# Mutating a minibinder against an Acinetobacter DUF4376 protein

The target is a DUF4376 domain-containing protein from Acinetobacter.

Target sequence: KWSEIKEERETAEYGGFSFLGHIFDSDIISQSRIITASDLGVEVEWTLKDNSIVLLNAEQLKGLRLSLAQHILNCHERSRIVRQLIYESENIEQIDSIQF

Starting binder: EDIRERIDRAFDDLFEYFDAALEILEDGGDPDEFEELYEELIEYFDEQAEEMFDFAFEVAETEDDEEEAEEILDDIELFFYIMFLIQPQ

Predicted starting complex, target first:
């Protein structure tokens, strides 16, 4: 059960995210590319998850970086909430079994 | 737990910064406001970093529940990874 939650979180975390109405890749390599491109401070052509191309200026690249960070944090928060709900259910089941 | 609550509050604050800054870009807002919020976010991370290190050491030395300790340390690791993601080089 725990390993299933971790796999689902990783699938979502590395499965892409939305920014400015486009879907960007979020695998580890793409994360590194986002950081590097944002640090260059220049306009670049970016290949989206569906292989189309968008032009991003330096400010939009900073926004892409923030959107990536938000996506990752959100995936981990969802995972944490699900884990807490499972923990509470297991405790309830343990209490019920003691009553027998 | 005081540590868990402090970490939760820090993450809530980060979400607020992320939402505010990204909303400016999405609405076509003032680039200067975006940059100012970005700088405030960086400063917030810097202000929290020492406390997060202190929490990691405290949990490693004092927390008896290994699962709770691991969970707290994972959240602190995430905090520093997010900090790394957004720091300009």
């Amino acid at each position: 059960k725990w390993s299933e939650i971790k796999e689902e979180r990783e699938t979502a975390e590395y499965g892409g995210f939305s920014f400015l109405g486009h879907i960007f890749d979020s695998d580890i390599i793409s994360q590194s590319r986002i950081i590097t491109a944002s640090d260059l401070g220049v306009e670049v052509e970016w290949t989206l998850k569906d292989n189309s191309i968008v032009l991003l200026n330096a400010e939009q690249l900073k926004g892409l970086r923030l959107s990536l960070a938000q996506h990752i944090l959100n995936c981990h928060e969802r995972s944490r909430i699900v884990r807490q709900l499972i923990y509470e259910s297991e405790n309830i089941e343990q209490i019920d079994s003691i009553q027998f | 737990e005081d540590i868990r609550e402090r970490i939760d509050r820090a993450f809530d604050d980060l979400f607020e910064y992320f939402d505010a800054a990204l909303e400016i870009l999405e609405d076509g807002g003032d680039p200067d406001e975006f940059e100012e919020l970005y700088e405030e976010l960086i400063e917030y991370f810097d202000e929290q970093a020492e406390e997060m290190f202190d929490f990691a050491f405290e949990v490693a030395e004092t927390e008896d529940d290994e699962e709770e300790a691991e969970e707290i340390l994972d959240d602190i690791e995430l905090f520093f990874y997010i900090m790394f993601l957004i720091q300009p080089q």

All structures and outcomes here are computed predictions, untested by experiment.

## 1. E26F and F34S

In the starting binder, the first reference, E26 grazes target L20, while F34 rests against target E59, K62 and L66. With E26F and F34S, the predicted outcome for binding is a decline.

F26 reaches target F19, but S34 makes no lasting contact. The pose shifts, and binder F18 loses target L66. Removing the ring at 34 may cost more than adding one at 26 returns. The reference stays.

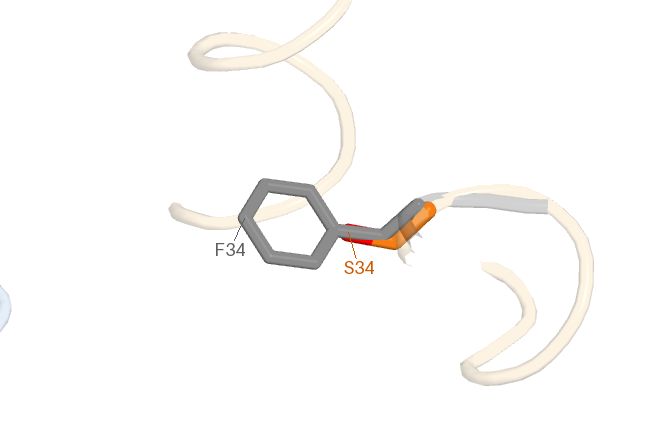
F34S, with the old binder laid onto the new pose and no target residue near enough to draw; close-ups show old side chains in gray, new ones in orange and target residues in blue. Here and below, any dashes link polar atoms that lie close in one sampled model; some don't hold up in repeat predictions, and the text doesn't count them.

## 2. P31K and D75W

Binder P31 brushes target E59, and binder D75 forms a salt bridge with target R80. Predicted affinity following P31K and D75W turns out about the same.

K31 lies against target E59 and W75 against target R80. The new packing may offset the lost salt bridge. Neither mutation is kept.

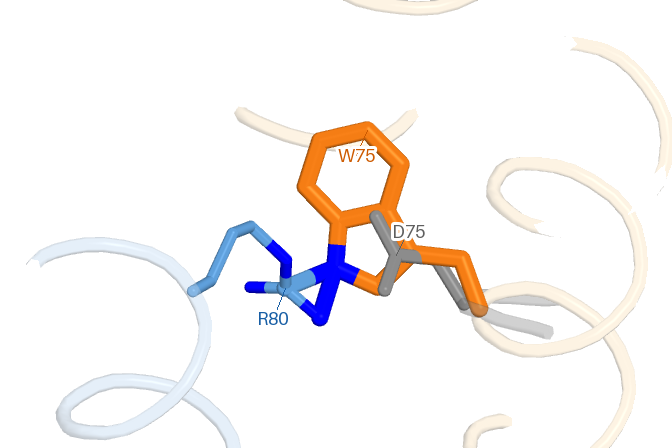
D75W beside target R80.

## 3. A10I and L85M

Binder A10, in helix 1, has no stable target contact. L85, in helix 3, touches target I35 and A69 and makes a backbone hydrogen bond to target R65. Applied together, A10I and L85M are predicted to benefit binding.

M85 keeps those contacts and adds target L68 and I72, while I10 stays off the interface. Binder L25 gains target F19, and binder F84 loses target I35. Flexible methionine plausibly fills this hydrophobic patch better, though A10I may contribute indirectly. This design becomes the reference.

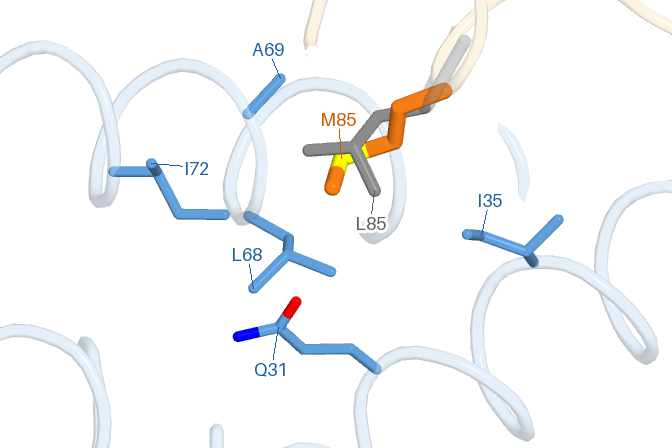
L85M among target Q31, I35, L68, A69 and I72.

## 4. E35V and L78F

Binder E35, in helix 2, forms a salt bridge with target K62, and L78, in helix 3, sits against target L73 and H76. The entry for E35V with L78F is a predicted regression from the reference.

V35 gives up the bridge and only skims target E59. F78 adds target I72, but binder L25 and F34 lose target E59. The missing charge pair or the bulkier ring could be responsible. Both mutations are dropped.

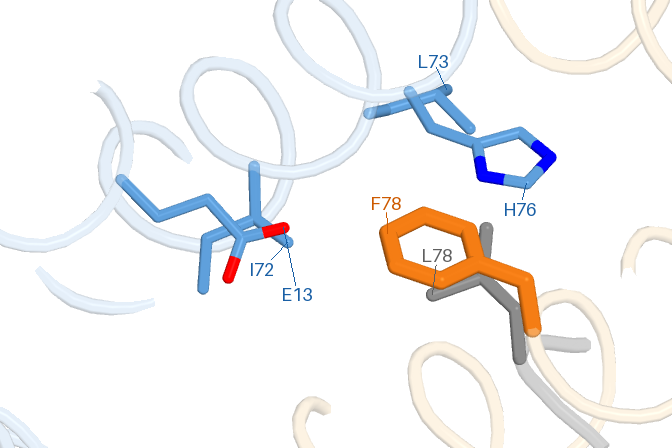
L78F with target E13, I72, L73 and H76.

## 5. L22E and L78F

Binder L22, in helix 1, nestles among target G63, L66, S67 and Q70, while L78 meets target L73 and H76. Consider L22E with L78F, a pair predicted to worsen binding greatly.

E22 retains only a glancing contact with target Q70, and F78 again adds target I72. A carboxylate is costly to bury, so glutamate probably cannot occupy leucine's place against the target helix. The reference stands.

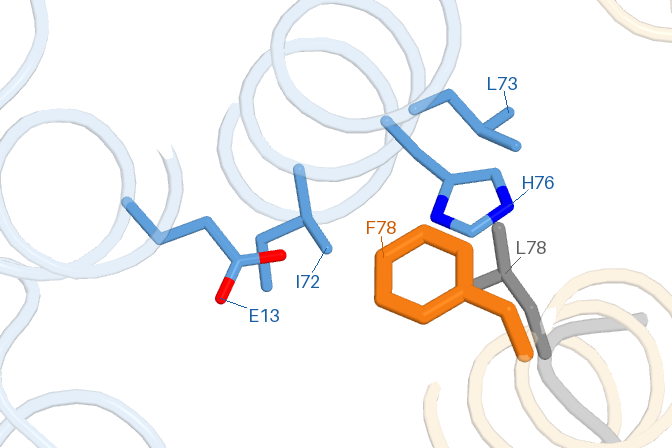
L78F near target E13, I72, L73 and H76.

## 6. D2R and Q48R

Neither binder D2, in the N-terminal loop, nor Q48, in helix 2, touches the target consistently. If the binder carries D2R and Q48R, it is expected to bind more strongly.

Neither arginine makes a lasting contact, so the contacts do not explain the gain. Reducing the binder's considerable negative charge might help its fold or its long-range electrostatics. Both mutations join A10I and L85M in the new reference.

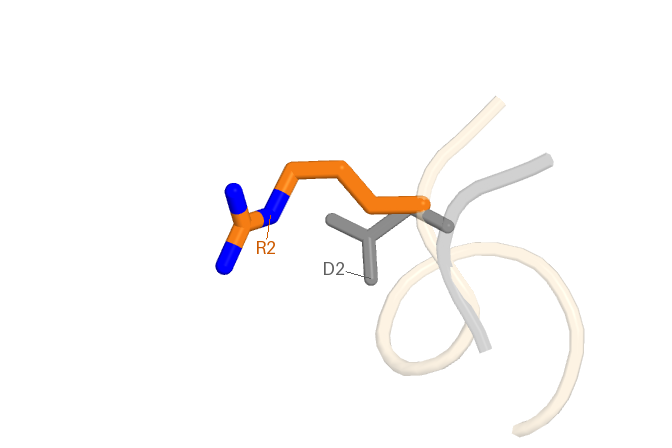
D2R, with no target residue close enough to draw.

## 7. E40R and I82M

Binder E40, in helix 2, is off the interface, whereas I82, in helix 3, fits against target A69, I72 and L73. The binder is changed by E40R and I82M, and the predicted outcome is a steep decline.

R40 stays out of contact, M82 holds only target L73, and binder M85 loses target I72. Isoleucine's compact, branched shape may matter here, although E40R is not excluded as a cause. Neither is kept.

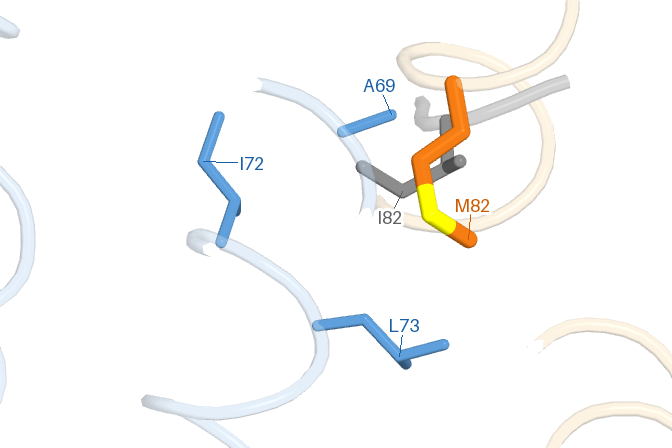
I82M with target A69, I72 and L73.

## 8. F45L and L78F

Binder F45, in helix 2, has no persistent target contact, and L78 lies against target L73 and H76. Computed affinity following F45L and L78F turns out much lower.

L45 remains off the interface. F78 gains target I72 while binder I82 loses target I72 and L73, suggesting that the ring crowds its neighbor a helical turn away. F45L might also disturb the binder's own packing. The reference is unchanged.

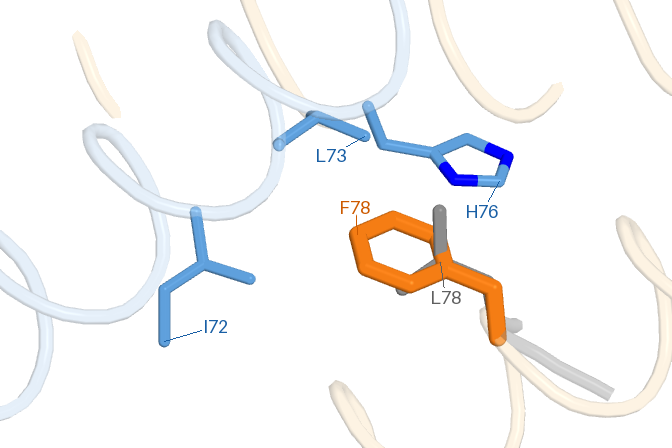
L78F beside target I72, L73 and H76.

## 9. L78F and I86V

Along binder helix 3, L78 touches target L73 and H76, and I86 touches target L66. Applied to this binder, L78F and I86V are predicted to be detrimental to binding.

The smaller V86 still reaches target L66. F78 picks up target I72, but binder I82 loses target A69 and L73, which again could reflect crowding. Both mutations are set aside.

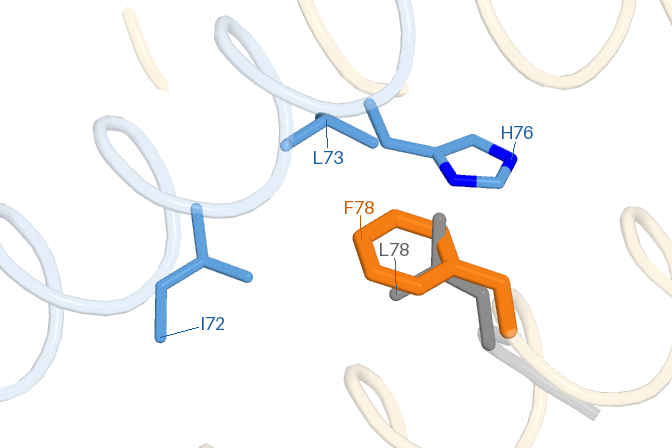
L78F with target I72, L73 and H76.

## 10. L78F and F84A

Binder L78 contacts target L73 and H76, while F84, also in helix 3, has no stable target partner in the reference. L78F with F84A enters as a predicted regression.

A84 makes no contact either. F78 adds target I72, binder I82 loses target A69 and L73, and binder Y81 loses its hydrogen bond to target Q31. The recurring disturbance at 82 casts suspicion on L78F, though it is not tested alone. The reference stays.

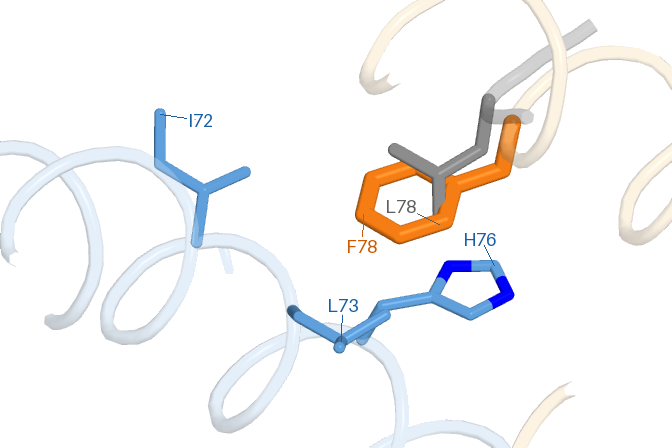
L78F among target I72, L73 and H76.

## 11. L78F and I82M

Binder L78 and I82 together cover target A69, I72, L73 and H76. Consider L78F with I82M, which makes modelled binding far worse.

F78 extends to target I72, M82 keeps only target A69, and binder I86 and F34 lose target L66 and G63, respectively. Both replacements are hydrophobic, so the problem is probably shape. Neither is carried forward.

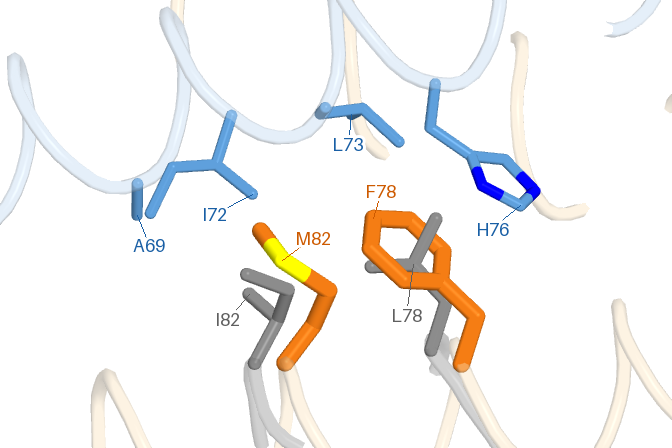
L78F and I82M with target A69, I72, L73 and H76.

## 12. Y38H and E67D

Binder Y38, in helix 2, leans on target K62 and L66, and E67, in helix 3, just reaches target W2. If edited by Y38H and E67D, the binder is expected to bind much less strongly.

H38 keeps only target L66, and D67 has no lasting contact. Binder F34 loses target E59 and G63, and binder E35 loses its packing with target K62. The larger tyrosine ring may help seat this stretch of helix 2. The reference holds.

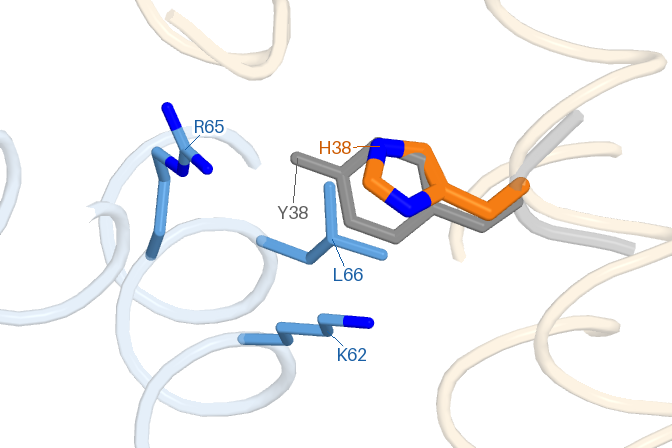
Y38H near target K62, R65 and L66.

## 13. P31A and E71K

Binder P31, in helix 2, rests on target E59 in this reference, and E71, in helix 3, forms a salt bridge with target R83. The changes are P31A and E71K, and the predicted outcome for binding is a decline.

A31 hardly reaches target E59, and K71 trades the bridge for a hydrogen bond to target Q84. A positive charge near arginine is a plausible penalty, as is the reduced packing at 31. Both mutations are dropped.

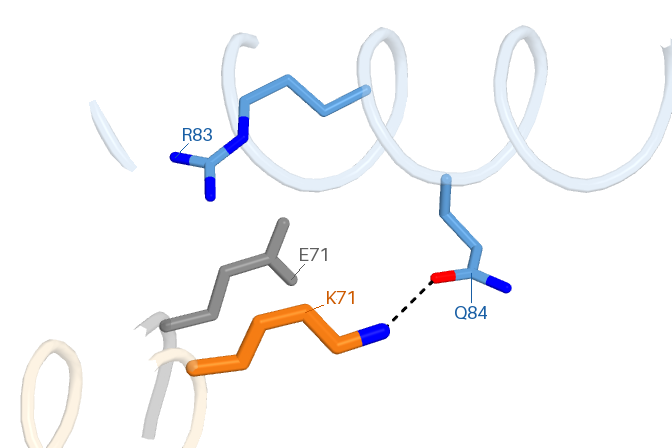
E71K with target R83 and Q84.

## 14. I82N and Q87W

Binder I82 meets target A69, I72 and L73, and Q87, in the C-terminal loop, has a backbone hydrogen bond to target R65. Predicted affinity following I82N and Q87W turns out far lower.

N82 only grazes target A69 and L73, and W87 merely brushes target R65. Binder Q89 also loses its backbone hydrogen bond to target D39. A polar amide likely suits the hydrophobic patch poorly, and the loosened tail may add to the cost. Neither mutation is kept.

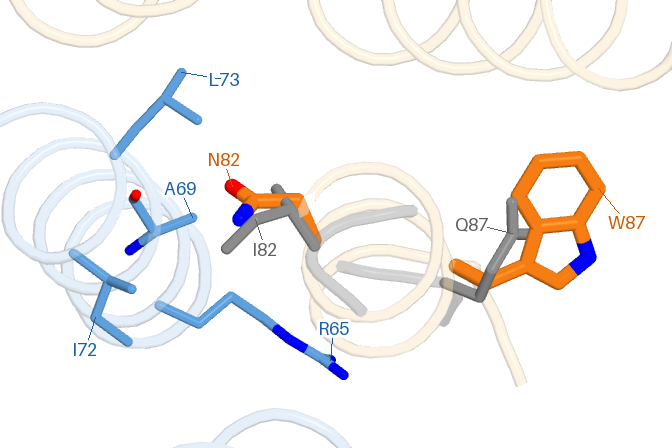
I82N and Q87W with target R65, A69, I72 and L73.

## 15. Y38E and I82F

Binder Y38 lies against target K62 and L66, and I82 against target A69, I72 and L73. Applied together, Y38E and I82F are predicted to be highly detrimental to binding.

E38 exchanges its packing for a salt bridge with target R65. F82 keeps isoleucine's partners, but binder F34 loses target E59 and G63, as in step 12. Losing tyrosine may unseat helix 2, and the ring at 82 may fit poorly despite its contacts. The reference stands.

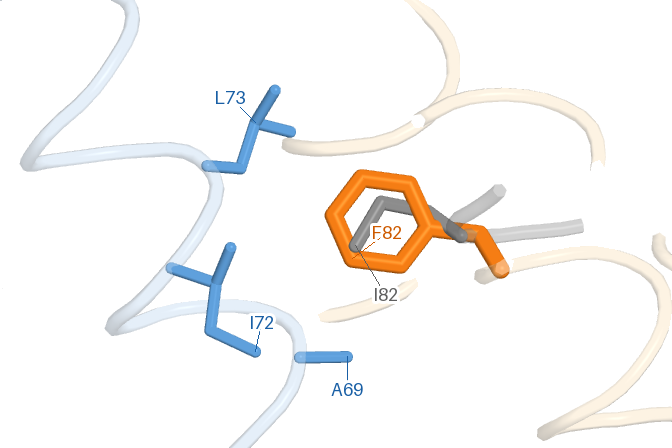
I82F beside target A69, I72 and L73.

## 16. L22Q and I82Y

Binder L22 contacts target G63, L66, S67 and Q70, and I82 contacts target A69, I72 and L73. Consider L22Q with I82Y, which is predicted to worsen binding sharply.

The binder can no longer be placed reliably, so new contacts cannot be read. Adding polarity at both packing sites, and bulk at 82, is a plausible cause. Both mutations are discarded.

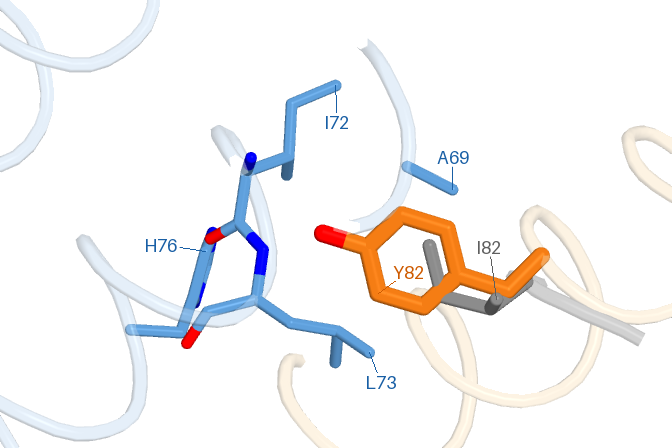
I82Y with target A69, I72, L73 and H76.

## 17. P31R and I86E

Binder P31 touches target E59, and I86 touches target L66. If the binder takes P31R and I86E, it is expected to bind far less strongly.

R31 forms a salt bridge with target E59, and E86 with target R65. However, position 86 leaves target L66, and binder F15 and L25 lose target E77 and E59, respectively. The new charge pairs apparently fail to repay the lost packing. The reference stays.

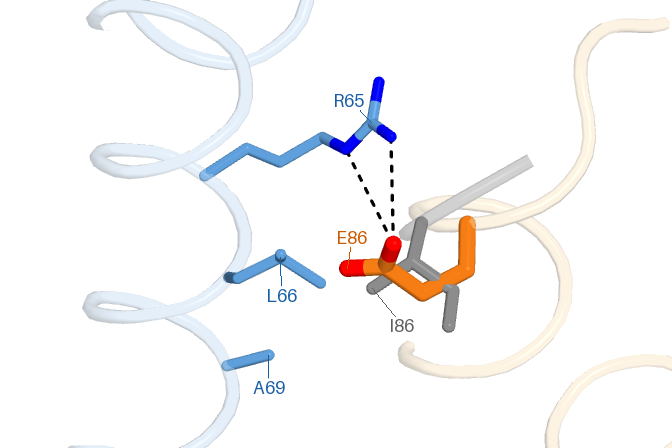
I86E near target R65, L66 and A69.

## What the target wants

The best design is the reference from step 6, carrying D2R, A10I, Q48R and L85M. It is predicted to bind far better than the start, with a confidently modelled interface.

Final binder: ERIRERIDRIFDDLFEYFDAALEILEDGGDPDEFEELYEELIEYFDERAEEMFDFAFEVAETEDDEEEAEEILDDIELFFYIMFMIQPQ

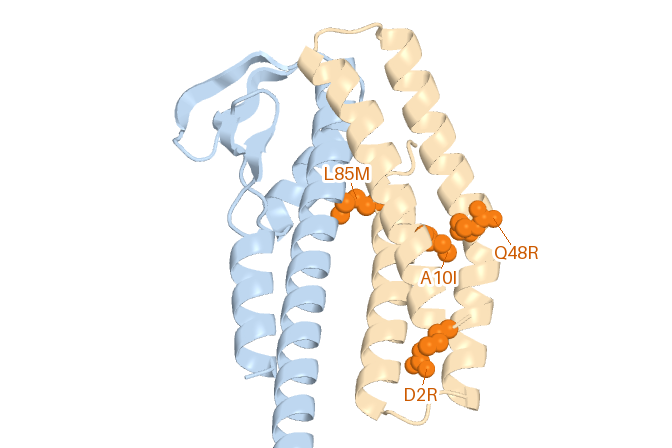
The final complex, with the target pale blue, the binder pale orange and side chains that differ from the start as orange spheres.

The predictions favor closely fitted hydrophobic side chains along the target's helical surface around L66, A69, I72 and L73. Since every step pairs mutations, preferences at single positions remain inferences.

On binder helix 3, they favor leucine at 78, isoleucine at 82 and 86, and methionine at 85, which reaches target L68 and I72. On helix 2, they favor the large rings of F34 and Y38 over target K62 and L66. Helix 1 supplies L22, along with F11, F15 and F18, whose rings are never varied. Around this core, the favored design keeps salt bridges from binder D8, E35 and E71 to target R80, K62 and R83, respectively, and backbone hydrogen bonds from its tail to target R65 and D39. Arginines at binder 2 and 48 are favored as a pair, for reasons the contacts do not reveal.

The predictions argue against phenylalanine at binder 78, polar or differently shaped residues at 82, polar residues at 22 and 86, smaller residues at 34 and 38, and giving up hydrophobic packing to gain a salt bridge.